User: The target is a plasmid stabilization system protein from Bacteroidota, possibly one domain of it: MSYRYIYDPVALNEFKDAISWYLERSELAAEGFIKEVNEKLAVICNNPFRFRNTYQYYREISLKKYPYYIVYLVDEVKKVVVVSSVYHHKRKPQKKYRK

The starting design is an 83-residue minibinder: MDELIKKRLAKAKEMIEEYEKKHSGIALRMFKLINKVAADAFEAGDKESAINYSELFLLATADAEDIKDLRKEYKKLFNELMS

Modelled complex:
Amino acid sequence: MSYRYIYDPVALNEFKDAISWYLERSELAAEGFIKEVNEKLAVICNNPFRFRNTYQYYREISLKKYPYYIVYLVDEVKKVVVVSSVYHHKRKPQKKYRK
Amino acid sequence: MDELIKKRLAKAKEMIEEYEKKHSGIALRMFKLINKVAADAFEAGDKESAINYSELFLLATADAEDIKDLRKEYKKLFNELMS
Repeated sequence: MSYRYIYDPVALNEFKDAISWYLERSELAAEGFIKEVNEKLAVICNNPFRFRNTYQYYREISLKKYPYYIVYLVDEVKKVVVVSSVYHHKRKPQKKYRK
Repeated sequence: MDELIKKRLAKAKEMIEEYEKKHSGIALRMFKLINKVAADAFEAGDKESAINYSELFLLATADAEDIKDLRKEYKKLFNELMS
């Protein structure tokens, strides 16, 4: 049984900002970024507990082609993955988690 | 469902092209890109991704004043699909 996902407002803004950044530089890069995020979210939703717990209940997966990772929480009762961050590798670690 | 998705994507493409005649900006460029990615997913048979990309557009452009009218019309089409 696969999960569905929703975006936390912070994650949505981070994703939007990243798309804008790539779009200003290369439409192909922006397109690839959007596609890889979608691919990783599908992987997460098919097996939400597959990837390691990095801080309390947060889990993360890295993109292969881009210096970002997706941080998420899993709601087992509602069968929902909450995308908590689309986070650039070089940002401070404490900004990627929220309590 | 296939016919509704196809009709929505075609209508969205028409709306974007018409809007581009009078406007430019990062939000419109993002809308155009996301709709293209949704259409590509649909053509590849990945209808779930096509719907997810369409929703991403609505979420990512919620505060974009320069495409507010375009976004409002697109939201109507999306809601018809999901109803």

Where do they meet?

Advisor: The binder's second and third helices cover a helical face of the target, running from L12 to N38, plus strand residues Y5 and Y7. Target F15, I19, L23 and I34 offer hydrophobic surface, while K16, E31 and N38 offer polar partners. All structures and binding effects here come from computation, not measurement.

User: Taking substitutions as the binder's and their contact partners as the target's, what do K36P and L59F do in round one?

Advisor: K36 forms a salt bridge with E31, and L59 rests against Y7 and L12. The pair is predicted to weaken binding greatly, and no reliable pose emerges. Proline may disrupt helix 2, or phenylalanine may crowd its neighbors.

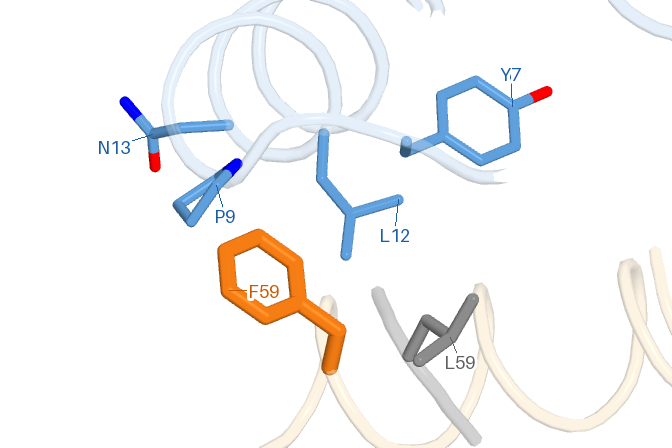
L59F near target Y7 and L12, with the old side chain gray, the new one orange and target residues blue. Here and below, any dashes link polar atoms that lie close in one sampled model; a bond that most other predictions lack is treated as absent in the text.

User: What about M30L, A60N and N79D?

Advisor: M30 spans K16, I19 and S20, A60 meets K16, and N79 lies off the interface. This is a predicted loss. L30 reaches only I19, N60 still meets K16, and binder L59 loses Y7. Asparagine, a poorer helix former than alanine, may contribute.

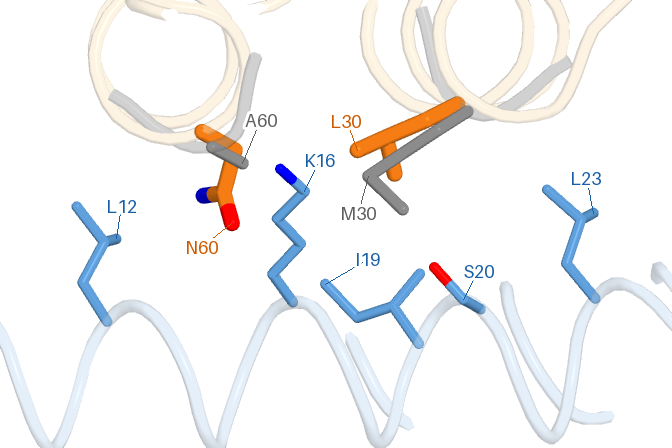
M30L and A60N with target K16, I19 and S20.

User: And M30Y, K36A and L56I?

Advisor: M30 covers I19 and its neighbors, K36 pairs with E31, and L56 sits against Y7 and F15. The set is computed to be strongly unfavorable. Without a trustworthy pose, poor fit of the ring or the β-branched isoleucine is only a guess.

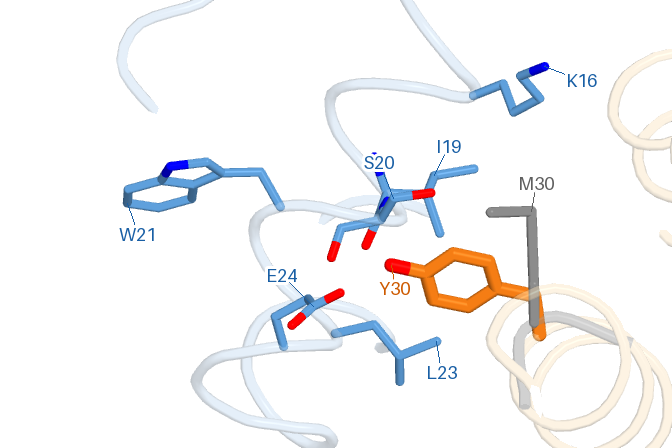
M30Y laid onto the earlier design's pose, near target K16, I19 and S20.

User: How do M30I, I34W and S49N fare?

Advisor: M30 reaches three residues around I19, binder I34 grazes target I34, and S49 hydrogen-bonds to N38. The variant is expected to be a weaker binder. W34 gains F15, I19 and target I34, but I30 keeps only I19, and both N49 and binder Y53 lack the former bonds to N38. The added bulk may displace neighboring contacts.

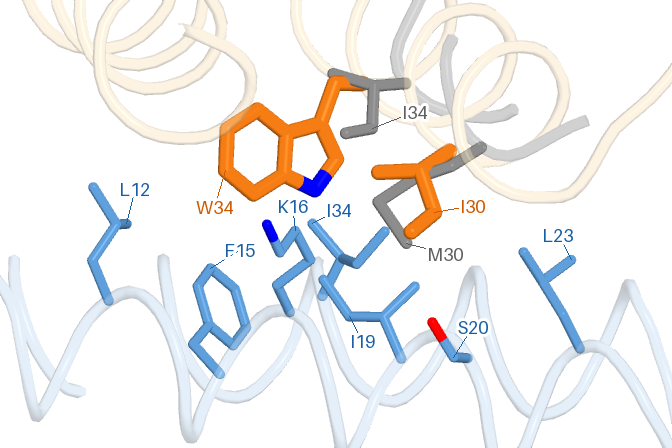
M30I and I34W with target F15, I19 and I34.

User: What happens with R29S, L33F and L59S?

Advisor: R29 lies along L23 and hydrogen-bonds to its backbone, L33 contacts A30, E31 and I34, and L59 covers Y7 and L12. A large predicted loss follows, with no dependable pose. Reshaping three packing side chains may be too much.

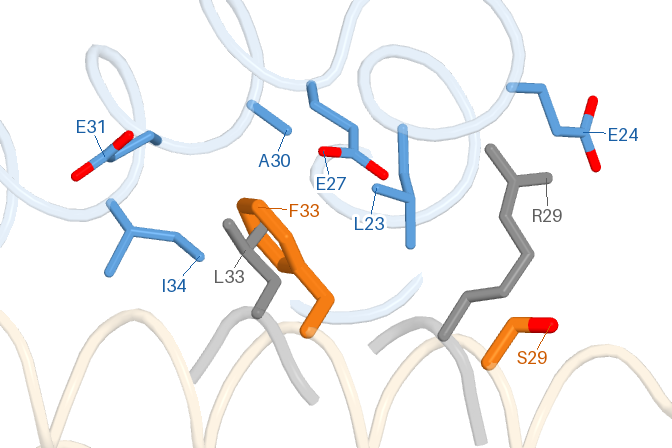
L33F and R29S with target L23, A30, E31 and I34.

User: And I26N, L56K and D63E?

Advisor: I26 touches S20 and L23, L56 touches Y7 and F15, and D63 pairs with K16. Together they are predicted to weaken binding sharply. N26 hydrogen-bonds to S20, and K56 to Y5 and N38, but E63 loses the salt bridge. The new polar bonds probably cannot repay the lost hydrophobic packing.

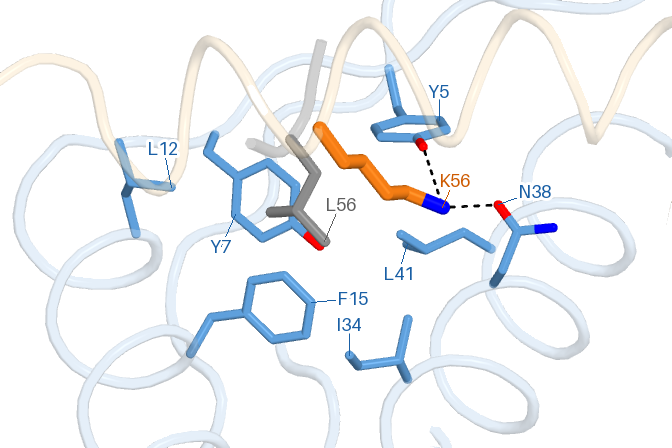
L56K with target Y5, Y7, F15 and N38.

User: What do L33T and Y53M do?

Advisor: L33 meets A30, E31 and I34, while Y53 lies against I34 and N38, hydrogen-bonding to the latter. Predicted binding is essentially unchanged. T33 keeps all three partners, and M53 still touches N38. Binder V37 picks up target I34, perhaps compensating for the missing ring.

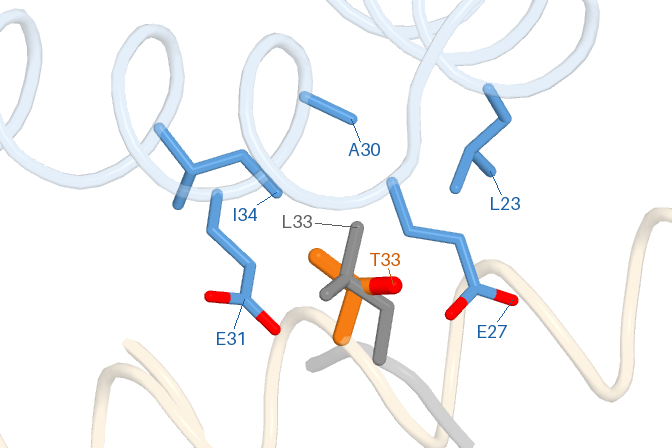
L33T with target A30, E31 and I34.

User: How about M30L with D40E?

Advisor: M30 spans K16, I19 and S20, and D40 sits near the similarly charged E31. The pair is computed to be neutral. L30 keeps only I19, while E40 gains a salt bridge with K35 but stays near E31. Small effects may cancel.

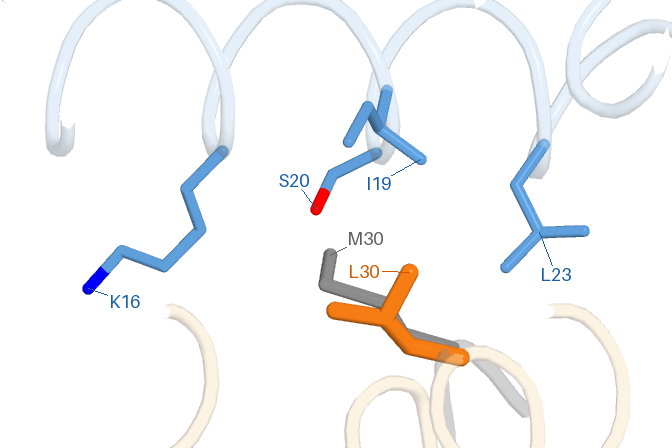
M30L with target K16, I19, S20 and L23.

User: And M30V, L33N and K36N?

Advisor: These helix 2 residues contact the I19 region, the I34 region and E31, respectively. The variant is expected to be a much weaker binder, and its placement is uncertain. All three replacements are shorter and less helix-friendly, which could undermine this face.

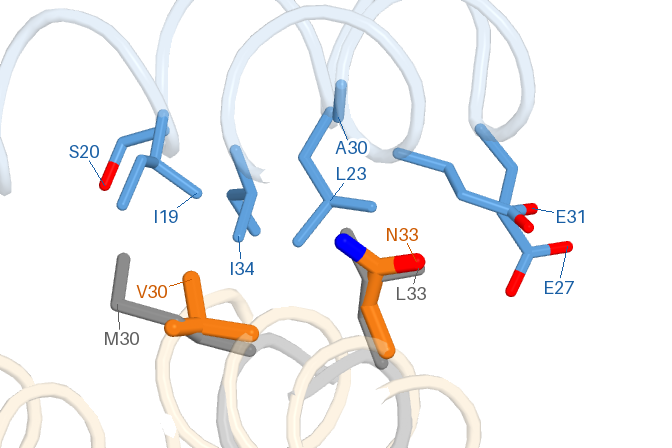
L33N and M30V laid onto the earlier design's pose, near target I19, A30 and I34.

User: What about R29Q and K36G?

Advisor: R29 holds L23 and its backbone, and K36 pairs with E31. There is no real predicted change. Q29 only brushes L23 and G36 has no lasting contact, suggesting that both original interactions are dispensable.

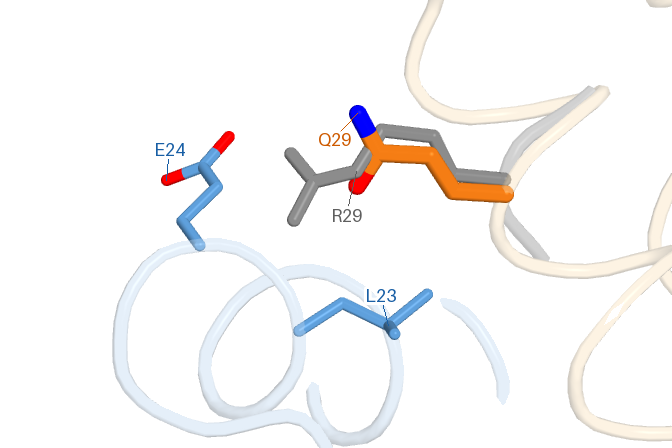
R29Q with target L23 and E24.

User: How do K36H, A60K and D63N fare?

Advisor: K36 pairs with E31, while A60 and D63 both meet K16. The combination is computed to be highly unfavorable. H36 hydrogen-bonds to E31, but K60 has no stable partner and N63 hardly reaches K16. Adding positive charge and removing negative charge beside a target lysine plausibly causes repulsion.

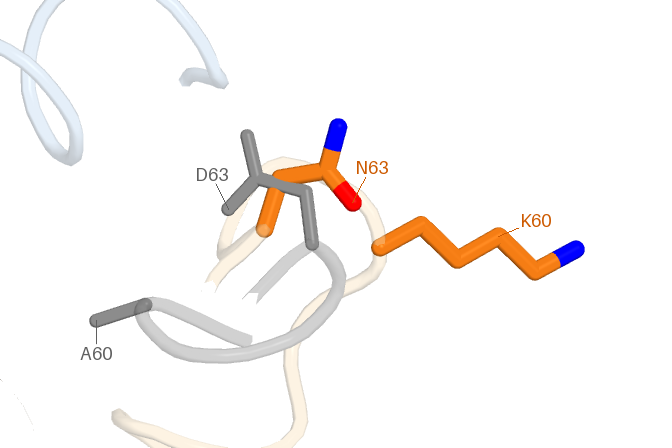
A60K and D63N, with the old binder laid onto the new pose and no target residue close enough to draw.

User: And D40F with L56N?

Advisor: D40 is near E31, and L56 rests against Y7 and F15. The predicted loss is large. F40 scarcely contacts E31, and N56 touches Y7 and L12 but leaves F15. As with lysine earlier, a polar group may suit this aromatic patch poorly.

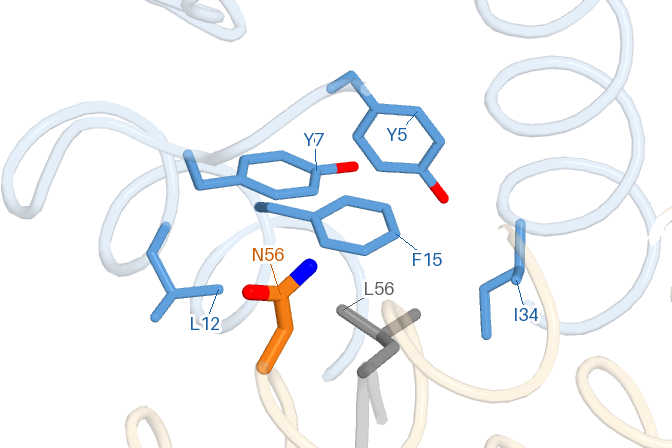
L56N with target Y7, L12 and F15.

User: What do M30I and N52V do?

Advisor: M30 covers K16, I19 and S20, and N52 touches Y5. The pair is predicted to weaken binding. V52 keeps Y5, I30 keeps only I19, and binder L59 loses both Y7 and L12. Two β-branched residues may shift how the helices sit.

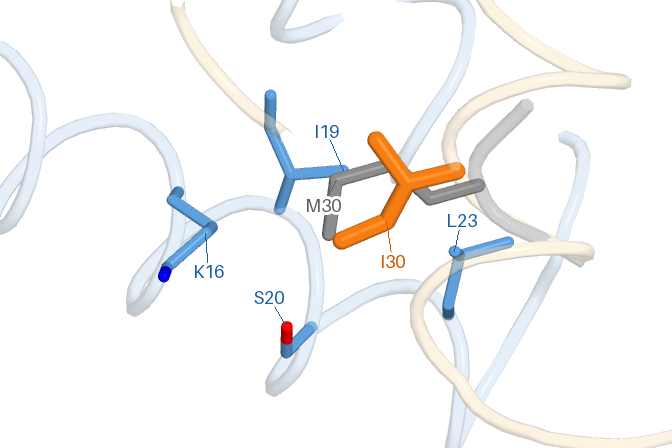
M30I with target K16, I19, S20 and L23.

User: What about M30L with N79D?

Advisor: M30 spans K16, I19 and S20, while N79, in helix 4, has no regular partner. This is a large predicted gain, and it becomes the current lead, replacing the starting design. L30 touches only I19 and D79 stays off the interface, but binder N52 gains a hydrogen bond to N38, and binder A60's backbone gains one to K16. The contacts at the substituted positions don't explain the gain. Round two differs only by A60N, implicating that substitution in its loss.

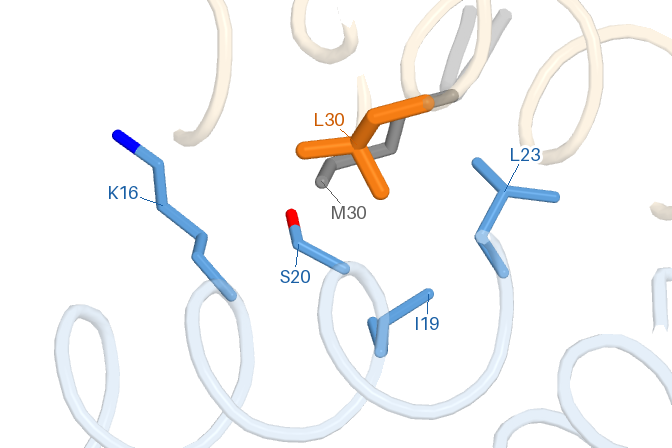
M30L beside target K16, I19, S20 and L23.

User: On that lead, how do R29Q, K36N and L59F fare?

Advisor: R29 holds L23, K36 pairs with E31, and L59 covers Y7 and L12. The set is computed to be very unfavorable, leaving no credible pose. Positions 29 and 36 tolerated change in round ten, so L59F is a suspect, though not isolated.

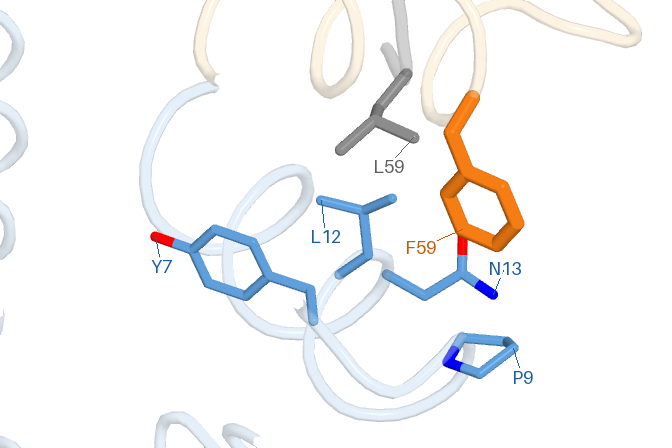
L59F with target Y7, P9, L12 and N13.

User: And L30E, K36Q and Y53S?

Advisor: L30 touches I19, K36 pairs with E31, and Y53 contacts I34 and N38. The result is expected to be a weaker binder than the current lead. E30 pairs with K16, hydrogen-bonds to S20 and touches I19 and L23, but Q36 and S53 lose contact. Binder S49 and N52 also release N38, which may outweigh the additions.

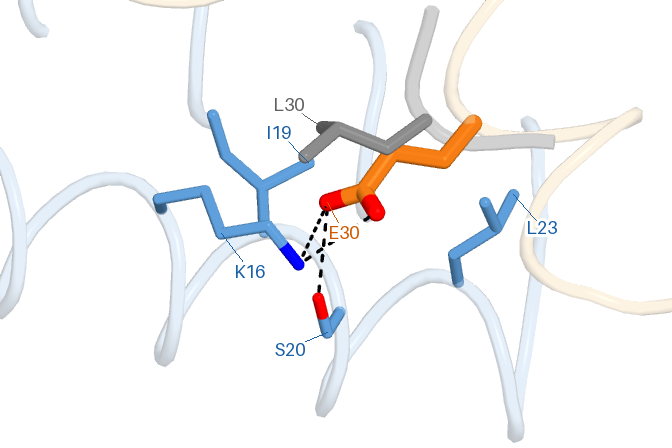
L30E with target K16, I19, S20 and L23.

User: What happens with L30I and Y53W?

Advisor: L30 meets I19, and Y53 meets I34 and N38. They are predicted to weaken binding substantially. Yet I30 adds S20, and W53 adds F15 while retaining tyrosine's partners. Binder N52 loses its bond to N38, but the contacts don't readily explain so large a drop.

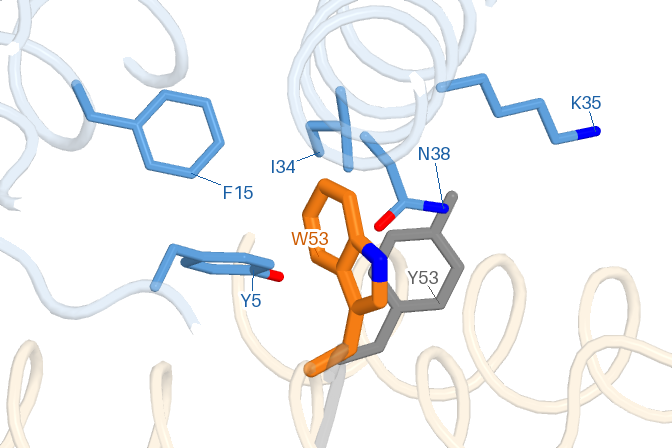
Y53W with target F15, I34 and N38.

User: How about S49N and Y53V?

Advisor: S49 and Y53 both hydrogen-bond to N38, and Y53 also covers I34. This brings a steep predicted loss. Both replacements merely skim N38, and binder N52 lets go too. Dismantling that whole network is a likely cause.

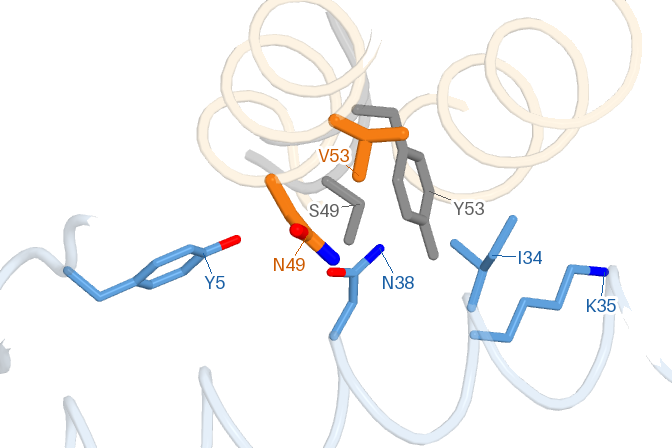
Y53V and S49N with target I34 and N38.

User: And R8N, L30M and R71Q?

Advisor: L30 touches I19, while R8 and R71, in helices 1 and 4, lie off the interface. The set is predicted to strengthen binding and becomes the current lead. M30 regains K16 and S20, although binder A60 loses K16, and N8 and Q71 stay clear of the target. Methionine's reach may help, as may removing two positive charges opposite a basic target, but the effects aren't separated.

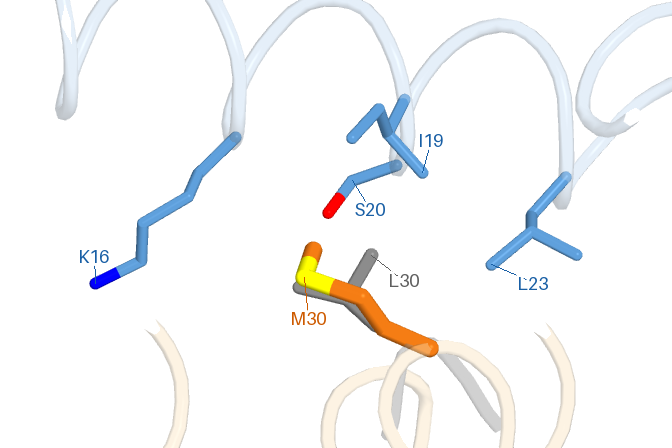
L30M with target K16, I19, S20 and L23.

User: Which design is best overall, and what does this target want?

Advisor: The best is the lead from that round: MDELIKKNLAKAKEMIEEYEKKHSGIALRMFKLINKVAADAFEAGDKESAINYSELFLLATADAEDIKDLQKEYKKLFDELMS

It is expected to be a much stronger binder than the start, and its modelled interface is confident. With M30 restored, it differs only by R8N, R71Q and N79D. None contacts the target directly, but each makes the binder's charge more negative, a possible explanation.

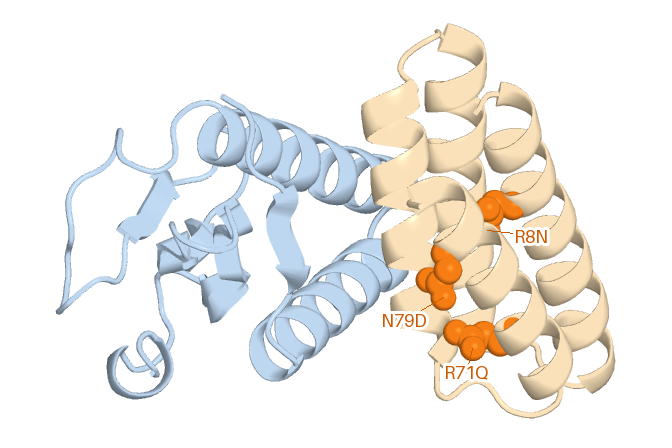
The final complex, with the target pale blue, the binder pale orange and side chains differing from the start as orange spheres.

Advisor: The predictions favor hydrophobic packing bordered by hydrogen bonds. On binder helix 2, they favor I26 against target L23, methionine or leucine at 30 against I19, and leucine at 33 against I34, with threonine tolerated. On helix 3, they favor L56 against target F15, L59 against Y7 and L12, and S49, N52 and Y53 around N38, although methionine is tolerated at 53. Binder R29 and K36 appear replaceable.

The predictions argue against asparagine at binder position 60 and added positive charge near target K16. Isoleucine at 30, polar residues at 56, phenylalanine at 59, and small residues or tryptophan at 53 also accompany predicted losses, though always alongside other substitutions.